Q: The target is a heavy-metal-associated domain-containing protein from Chitinophagaceae.

Target sequence: MKQYTFIINGMGGDHCVNVIKTILSKQQGVTIHEVEQGKATISIDESLNSNENVIAAIEKMGYKVVR

Starting minibinder: SEEEKKKEIDKLMNKGEKQLEKFGKAEDEGKSKKELLKMIKKVIKTLEEAYKKAEEFKDDPEVINGVKSTLKLAKYLKEELEANN

Structure prediction before any mutation:
């Protein structure tokens, strides 16, 4: 597994943290370490998922992951 | 007033999030696809009402971002449910 820290623009409050937690919990091979306003720290089992797929899932919710 | 309108939006968001929590528990309990679809459609209806009220505050990220993203999440969950058994 490889650890990632995503810096996320567009998170405006408690509801947004809940959305990020929920969408990440639906991603196969993802372990959530921390989610707070503007940042998420996760580990990805790269045999099951990719950082680009996880980023795409986050951005589908209306956020922007800083690359 | 703007304060009263923002309180109405927040009330709808809290309702929609409680409905989402119930949906998640029903998923964990193994409820049927038909039942889960009924629940998520109710969530979407509540959140669409919140979004409609939030449109006049679209330039206030603290009001609009949570509503938009929660609605997108609910629609995502519905699509996932329709694609899987």

A: All structures and outcomes here are computed predictions, not experimental measurements.

Q: What does Glu17→Asn + Leu73→Phe do to the binder?

A: It is predicted to destabilize the complex greatly, so the starting design remains the incumbent, the best so far and the basis for further edits. There, Glu17 on helix 1 hydrogen-bonds to target His15, and Leu73 on helix 3 nestles among target Val19, Thr22, Ile23 and Met61. The variant cannot be placed reliably, and neither edit can be blamed alone.

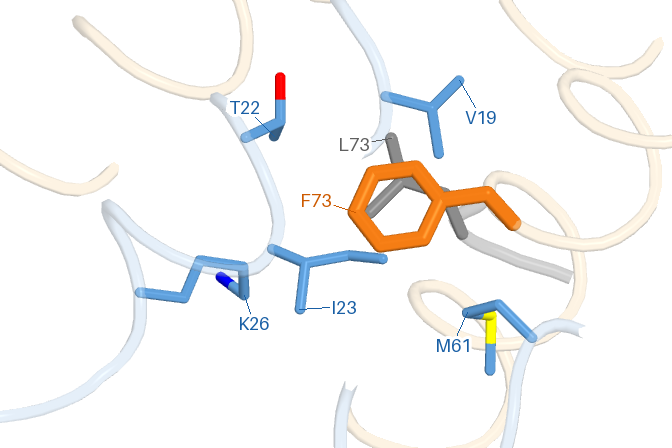
Leu73→Phe, with the old side chain gray, the new one orange, and target Val19, Thr22, Ile23 and Met61 blue. Only one of the repeated predictions is pictured each time, with dashes for its possible hydrogen bonds; the discussion ignores those that don't recur across predictions.

Q: What about Leu73→Lys + Tyr76→Arg?

A: Predicted affinity is far lower, with no dependable binding geometry. Binder Tyr76 normally joins Leu73 against target Ile23 and Met61, a greasy patch that probably suits charged replacements poorly.

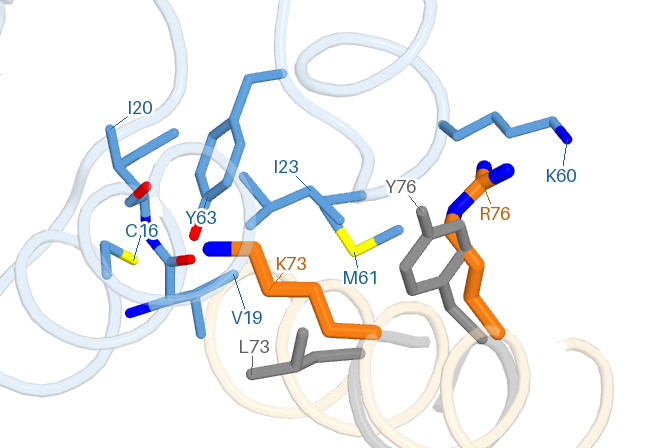
Leu73→Lys + Tyr76→Arg, overlaid on the incumbent's pose, near target Val19, Ile23 and Met61.

Q: And Ser69→Phe, on helix 3?

A: This variant is predicted to bind more weakly. Serine touches target Val19 and Tyr63 and hydrogen-bonds to the latter. Phenylalanine lies against target Met61, Gly62 and Tyr63 but cannot make that bond, which may explain the loss. Binder Tyr76 also leaves target Ile23, although Lys72 gains a hydrogen bond to the target's Lys60 backbone.

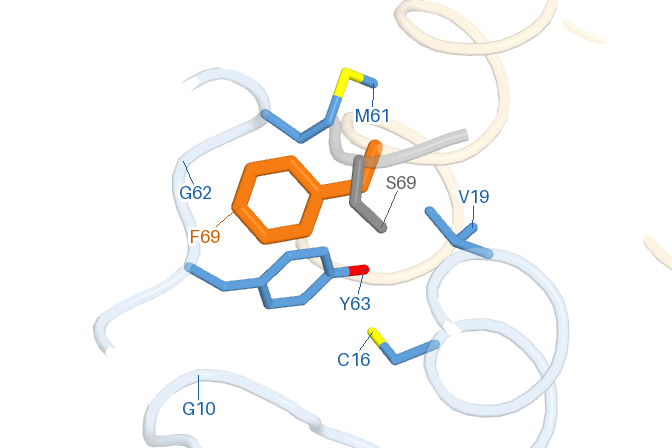
Ser69→Phe beside target Val19, Met61, Gly62 and Tyr63.

Q: How does Glu17→Phe fare?

A: It is predicted to impair binding. The ring rests on target His15 and Asn18 but gives up the hydrogen bond to His15, suggesting that a polar partner matters here. Elsewhere, binder Ser69 loses target Val19, while Tyr76 gains a hydrogen bond to target Gln27.

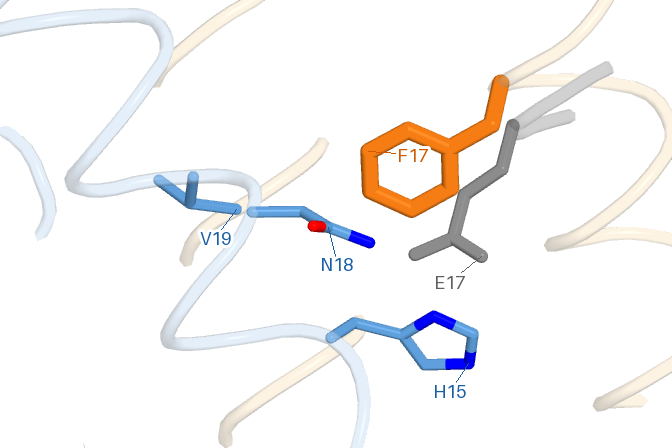
Glu17→Phe with target His15, Asn18 and Val19.

Q: What happens with Ser69→Phe + Tyr76→Trp?

A: The pair is predicted to be deleterious. Phe69 again lacks the hydrogen bond to target Tyr63, and Trp76 only grazes target Lys60 instead of covering Ile23 and Met61. New hydrogen bonds from binder Lys72 to the target backbone apparently do not compensate.

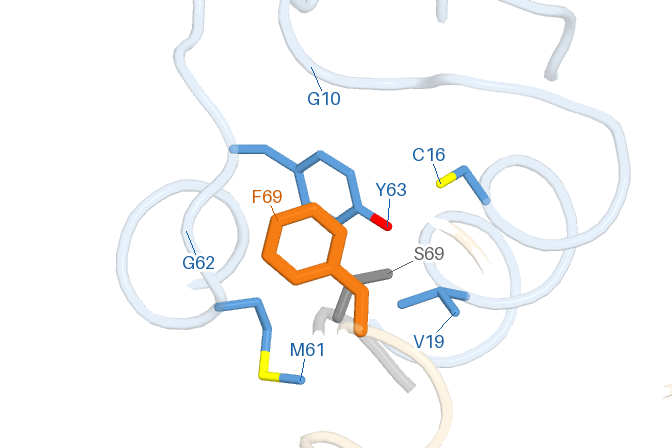
Ser69→Phe in the paired variant, with target Val19, Met61, Gly62 and Tyr63.

Q: What about Glu62→Leu, on helix 3?

A: It is predicted to be neutral and is not kept. Leucine settles against target Gly12, which glutamate only brushes, but the closer contact brings no evident gain.

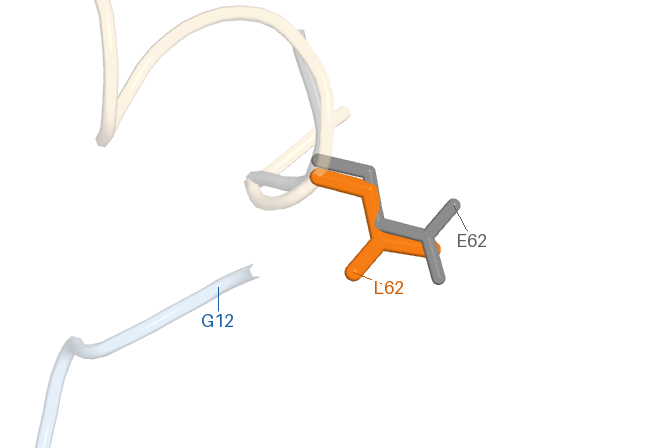
Glu62→Leu next to target Gly12.

Q: And Tyr76→Trp by itself?

A: Predicted affinity is about the same, so tyrosine stays. Tryptophan preserves the contacts with target Ile23 and Met61 and also reaches Lys26. With binder Ser69 in place, either aromatic ring seems to serve.

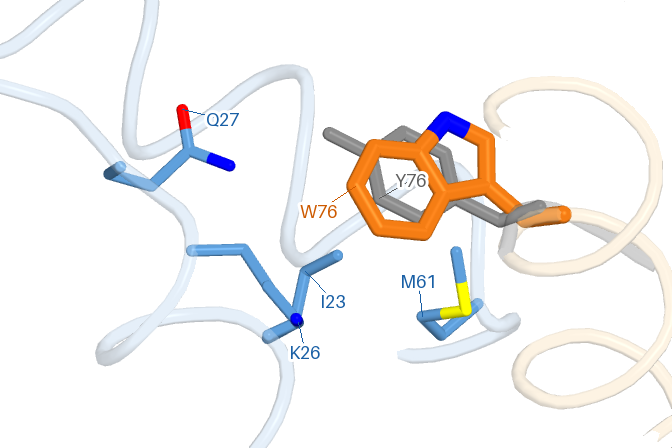
Tyr76→Trp among target Ile23, Lys26, Gln27 and Met61.

Q: What comes of Ser69→Met + Lys72→Met?

A: The variant is predicted to bind far more weakly, and its placement is uncertain. It removes the hydroxyl that bonds to target Tyr63 and the helix 3 lysine lying against target Met61. Either loss could contribute.

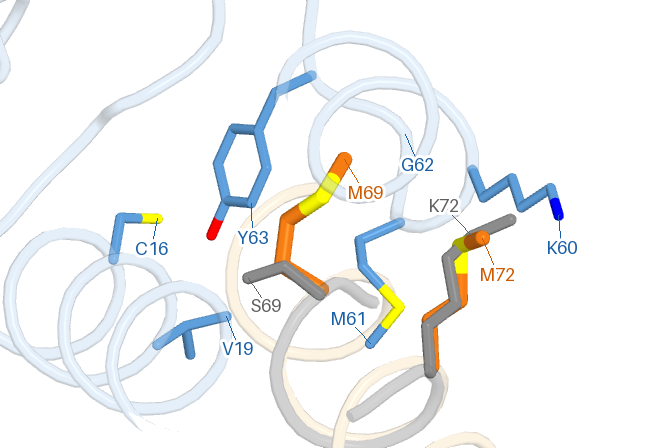
Ser69→Met + Lys72→Met near target Val19, Met61 and Tyr63.

Q: How about Met13→Gln + Glu27→Trp, both on helix 1?

A: Together they are predicted to destabilize the complex. Gln13 keeps methionine's contact with target His15, whereas Trp27 forfeits the salt bridge to target Lys26 and finds no lasting partner. The missing charge pair is a plausible cause, though it is not isolated.

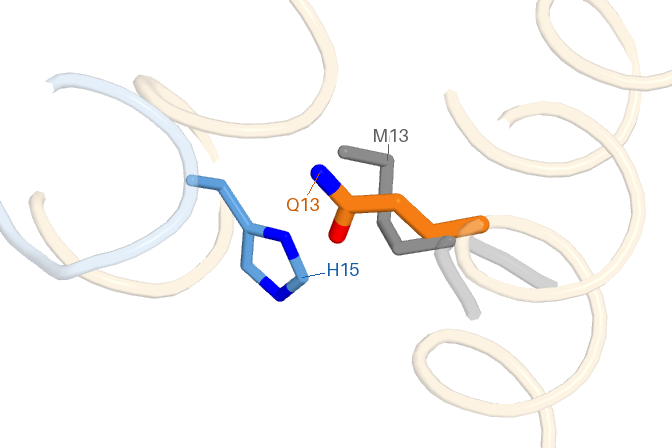
Met13→Gln beside target His15.

Q: What does Leu73→Lys + Tyr76→Glu do?

A: It is predicted to impair binding severely, leaving no trustworthy arrangement of the complex. Alongside Lys73, either charge at binder position 76 fares badly, consistent with target Ile23 and Met61 needing nonpolar cover.

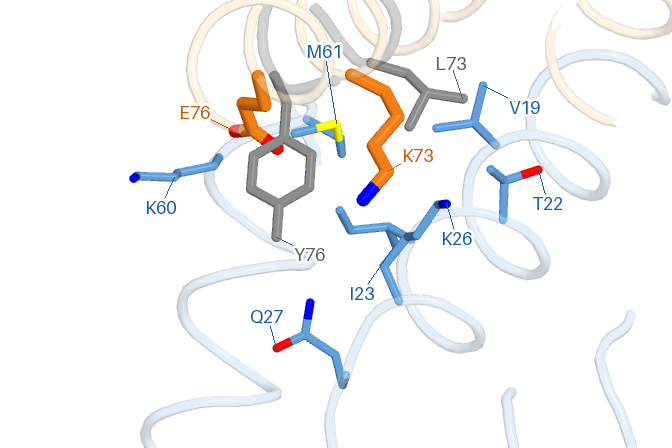
Leu73→Lys + Tyr76→Glu, overlaid on the incumbent's pose, near target Val19, Ile23, Lys26 and Met61.

Q: And Met13→Arg?

A: Predicted affinity is lower. Arginine still touches target His15, but binder Asn65 loses its hydrogen bond to the target's Gly10 backbone, and Ser69 loses target Val19. Binder Tyr76 gains contacts with target Lys26 and Gln27, so the binder may be shifting to a less favorable seat.

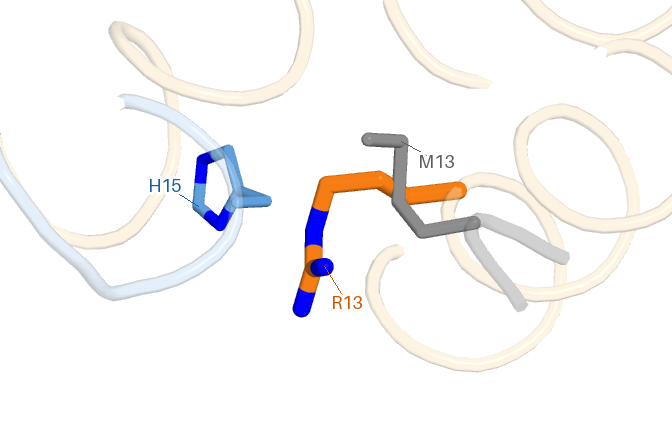
Met13→Arg beside target His15.

Q: What is the effect of Asn14→Gln + Glu17→Asp?

A: The combination is predicted to be neutral, and the incumbent stands. Asp17 keeps the hydrogen bond to target His15 with less packing, supporting the idea that this bond is what counts. Gln14 loses a faint contact with that histidine, and binder Asn65 loses its bond to target Gly10, at no evident net cost.

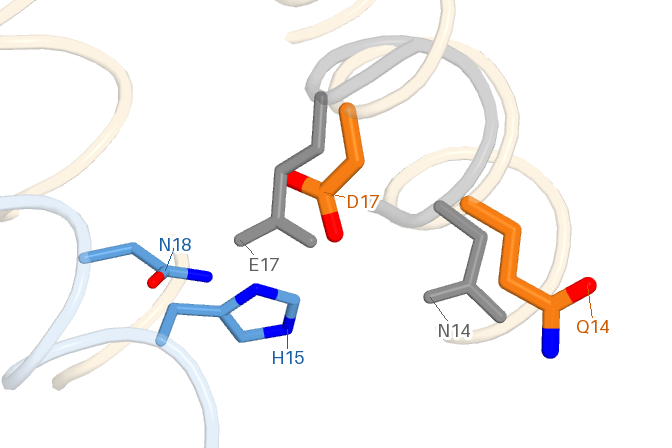
Asn14→Gln + Glu17→Asp with target His15 and Asn18.

Q: How does Met13→Ile compare?

A: It is predicted to bind about as tightly and is not adopted. Isoleucine leans on target His15 as methionine does, so another nonpolar side chain appears adequate.

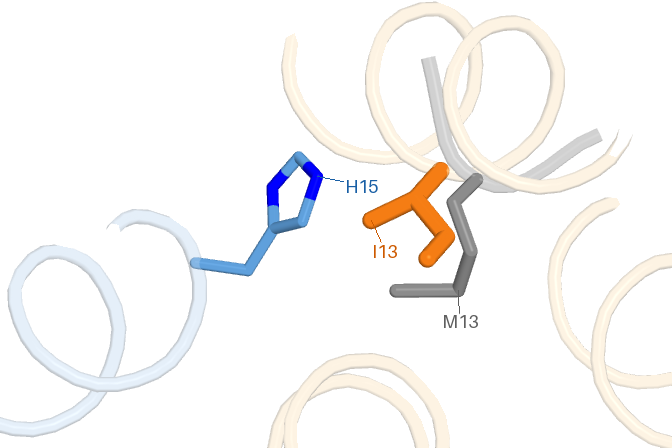
Met13→Ile beside target His15.

Q: What about Lys72→Asp?

A: This edit is predicted to be strongly deleterious, and no reliable docking emerges. Lysine's long chain lies against target Met61. Aspartate is probably too short to replace it, and its charge may sit poorly near the target's backbone carbonyls.

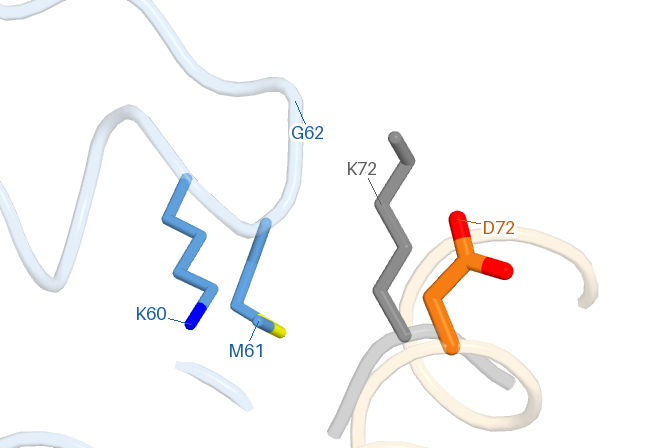
Lys72→Asp near target Lys60, Met61 and Gly62.

Q: And Leu73→Ser?

A: Predicted affinity is much lower, with no well-defined binding mode. A small polar serine presumably cannot fill leucine's place among target Val19, Thr22, Ile23 and Met61. As a lone edit, it shows that the prediction depends on binder Leu73 itself.

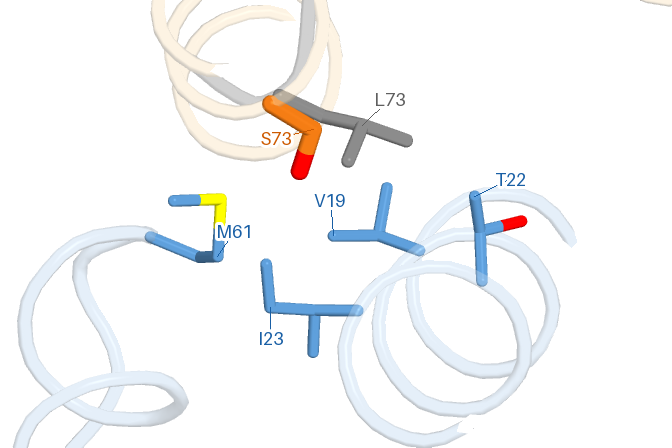
Leu73→Ser, overlaid on the incumbent's pose, with target Val19, Thr22, Ile23 and Met61.

Q: What happens with Asp10→Gln + Asn65→Tyr?

A: The variant is predicted to bind more weakly. Position 10, on helix 1, only skims target His15 either way. On helix 3, Tyr65 trades the backbone hydrogen bond to target Gly10 for packing against Gly10 and Gly12, while binder Tyr76 gains a bond to target Gln27. The ring may suit this loop poorly, but the edits' effects are not separated.

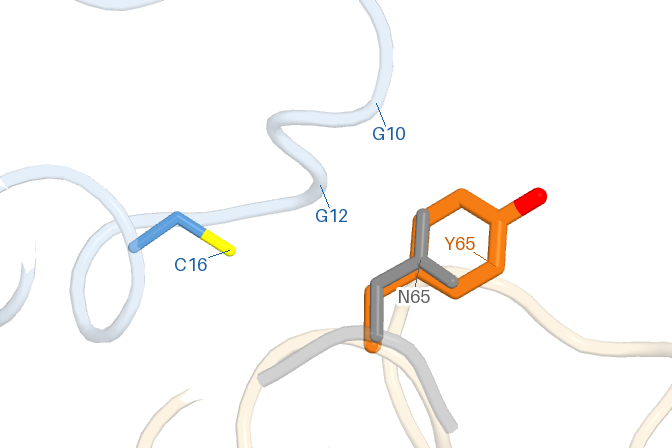
Asn65→Tyr near target Gly10, Gly12 and Cys16.

Q: How does Gly24→Leu fare?

A: It is predicted to stabilize the complex, and this variant becomes the incumbent. Glycine at this helix 1 site makes no persistent contact, whereas leucine reaches target Thr22. The added packing may help, as may leucine's greater preference for helices.

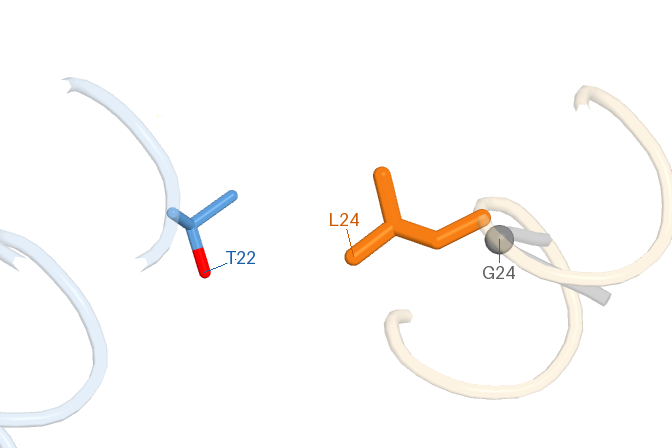
Gly24→Leu beside target Thr22.

Q: With Leu24 in place, what does Glu62→Tyr + Asn65→Lys do?

A: Predicted affinity is essentially unchanged, so neither edit carries forward. Tyr62 sits against target Gly12, and Lys65 touches target Gly10 without asparagine's hydrogen bond. That bond again looks dispensable.

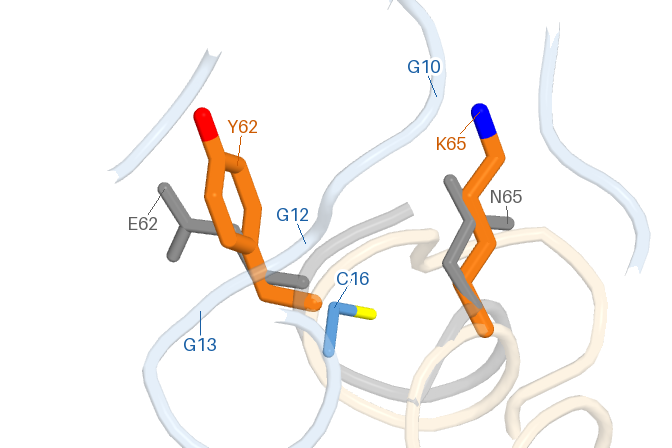
Glu62→Tyr + Asn65→Lys near target Gly10, Gly12, Gly13 and Cys16.

Q: And Asp10→Glu + Lys72→Arg?

A: The pair is predicted to improve binding, and both edits are kept. In the Leu24 incumbent, Asp10 already hydrogen-bonds to target His15; the longer glutamate keeps that bond and adds packing. Arg72 retains target Met61 and extends to Gly62. Both preserve charge while adding reach, and neither can be credited alone.

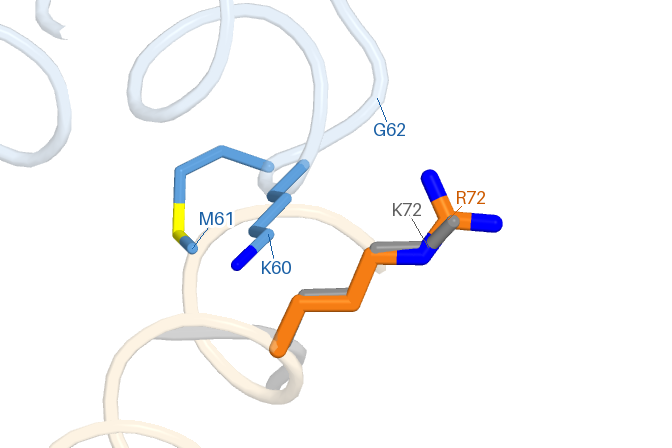
Lys72→Arg near target Lys60, Met61 and Gly62.

Q: Which design is best overall?

A: The one carrying Asp10→Glu + Gly24→Leu + Lys72→Arg. It is predicted to bind far more tightly than the start, with a confidently modelled interface.

Final sequence: SEEEKKKEIEKLMNKGEKQLEKFLKAEDEGKSKKELLKMIKKVIKTLEEAYKKAEEFKDDPEVINGVKSTLRLAKYLKEELEANN

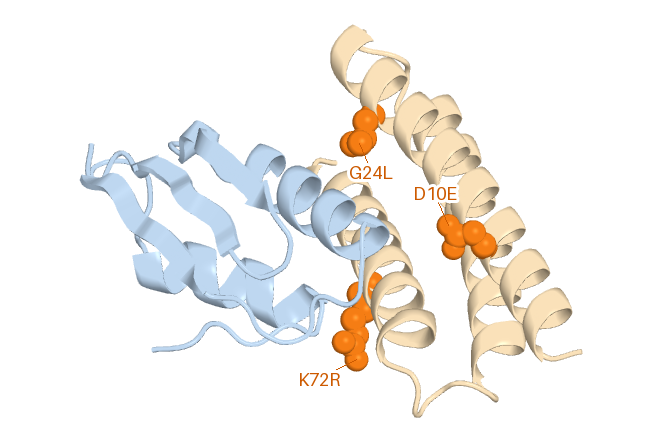
The final complex, target pale blue and binder pale orange, with side chains that differ from the start as orange spheres.

Q: What does this target want from a binder?

A: The predictions favor nonpolar cover for target Val19, Ile23 and Met61, supplied by helix 3 through Leu73 and an aromatic residue at 76. Beside them, they favor a small Ser69 bonding to target Tyr63 and a long, positive side chain at binder position 72.

On helix 1, they favor acidic residues at 10 and 17 and methionine or isoleucine at 13, all around target His15, and probably Glu27 opposite target Lys26. Leucine is preferred to glycine at binder position 24, although its contact with target Thr22 is not among the final model's main ones, leaving the reason open.

They disfavor small polar or charged residues at binder position 73, aspartate at 72, arginine at 13, and phenylalanine in place of the hydrogen-bonding residues at 17 and 69. Extra packing against the target's Gly10 and Gly12 loop brings no predicted gain.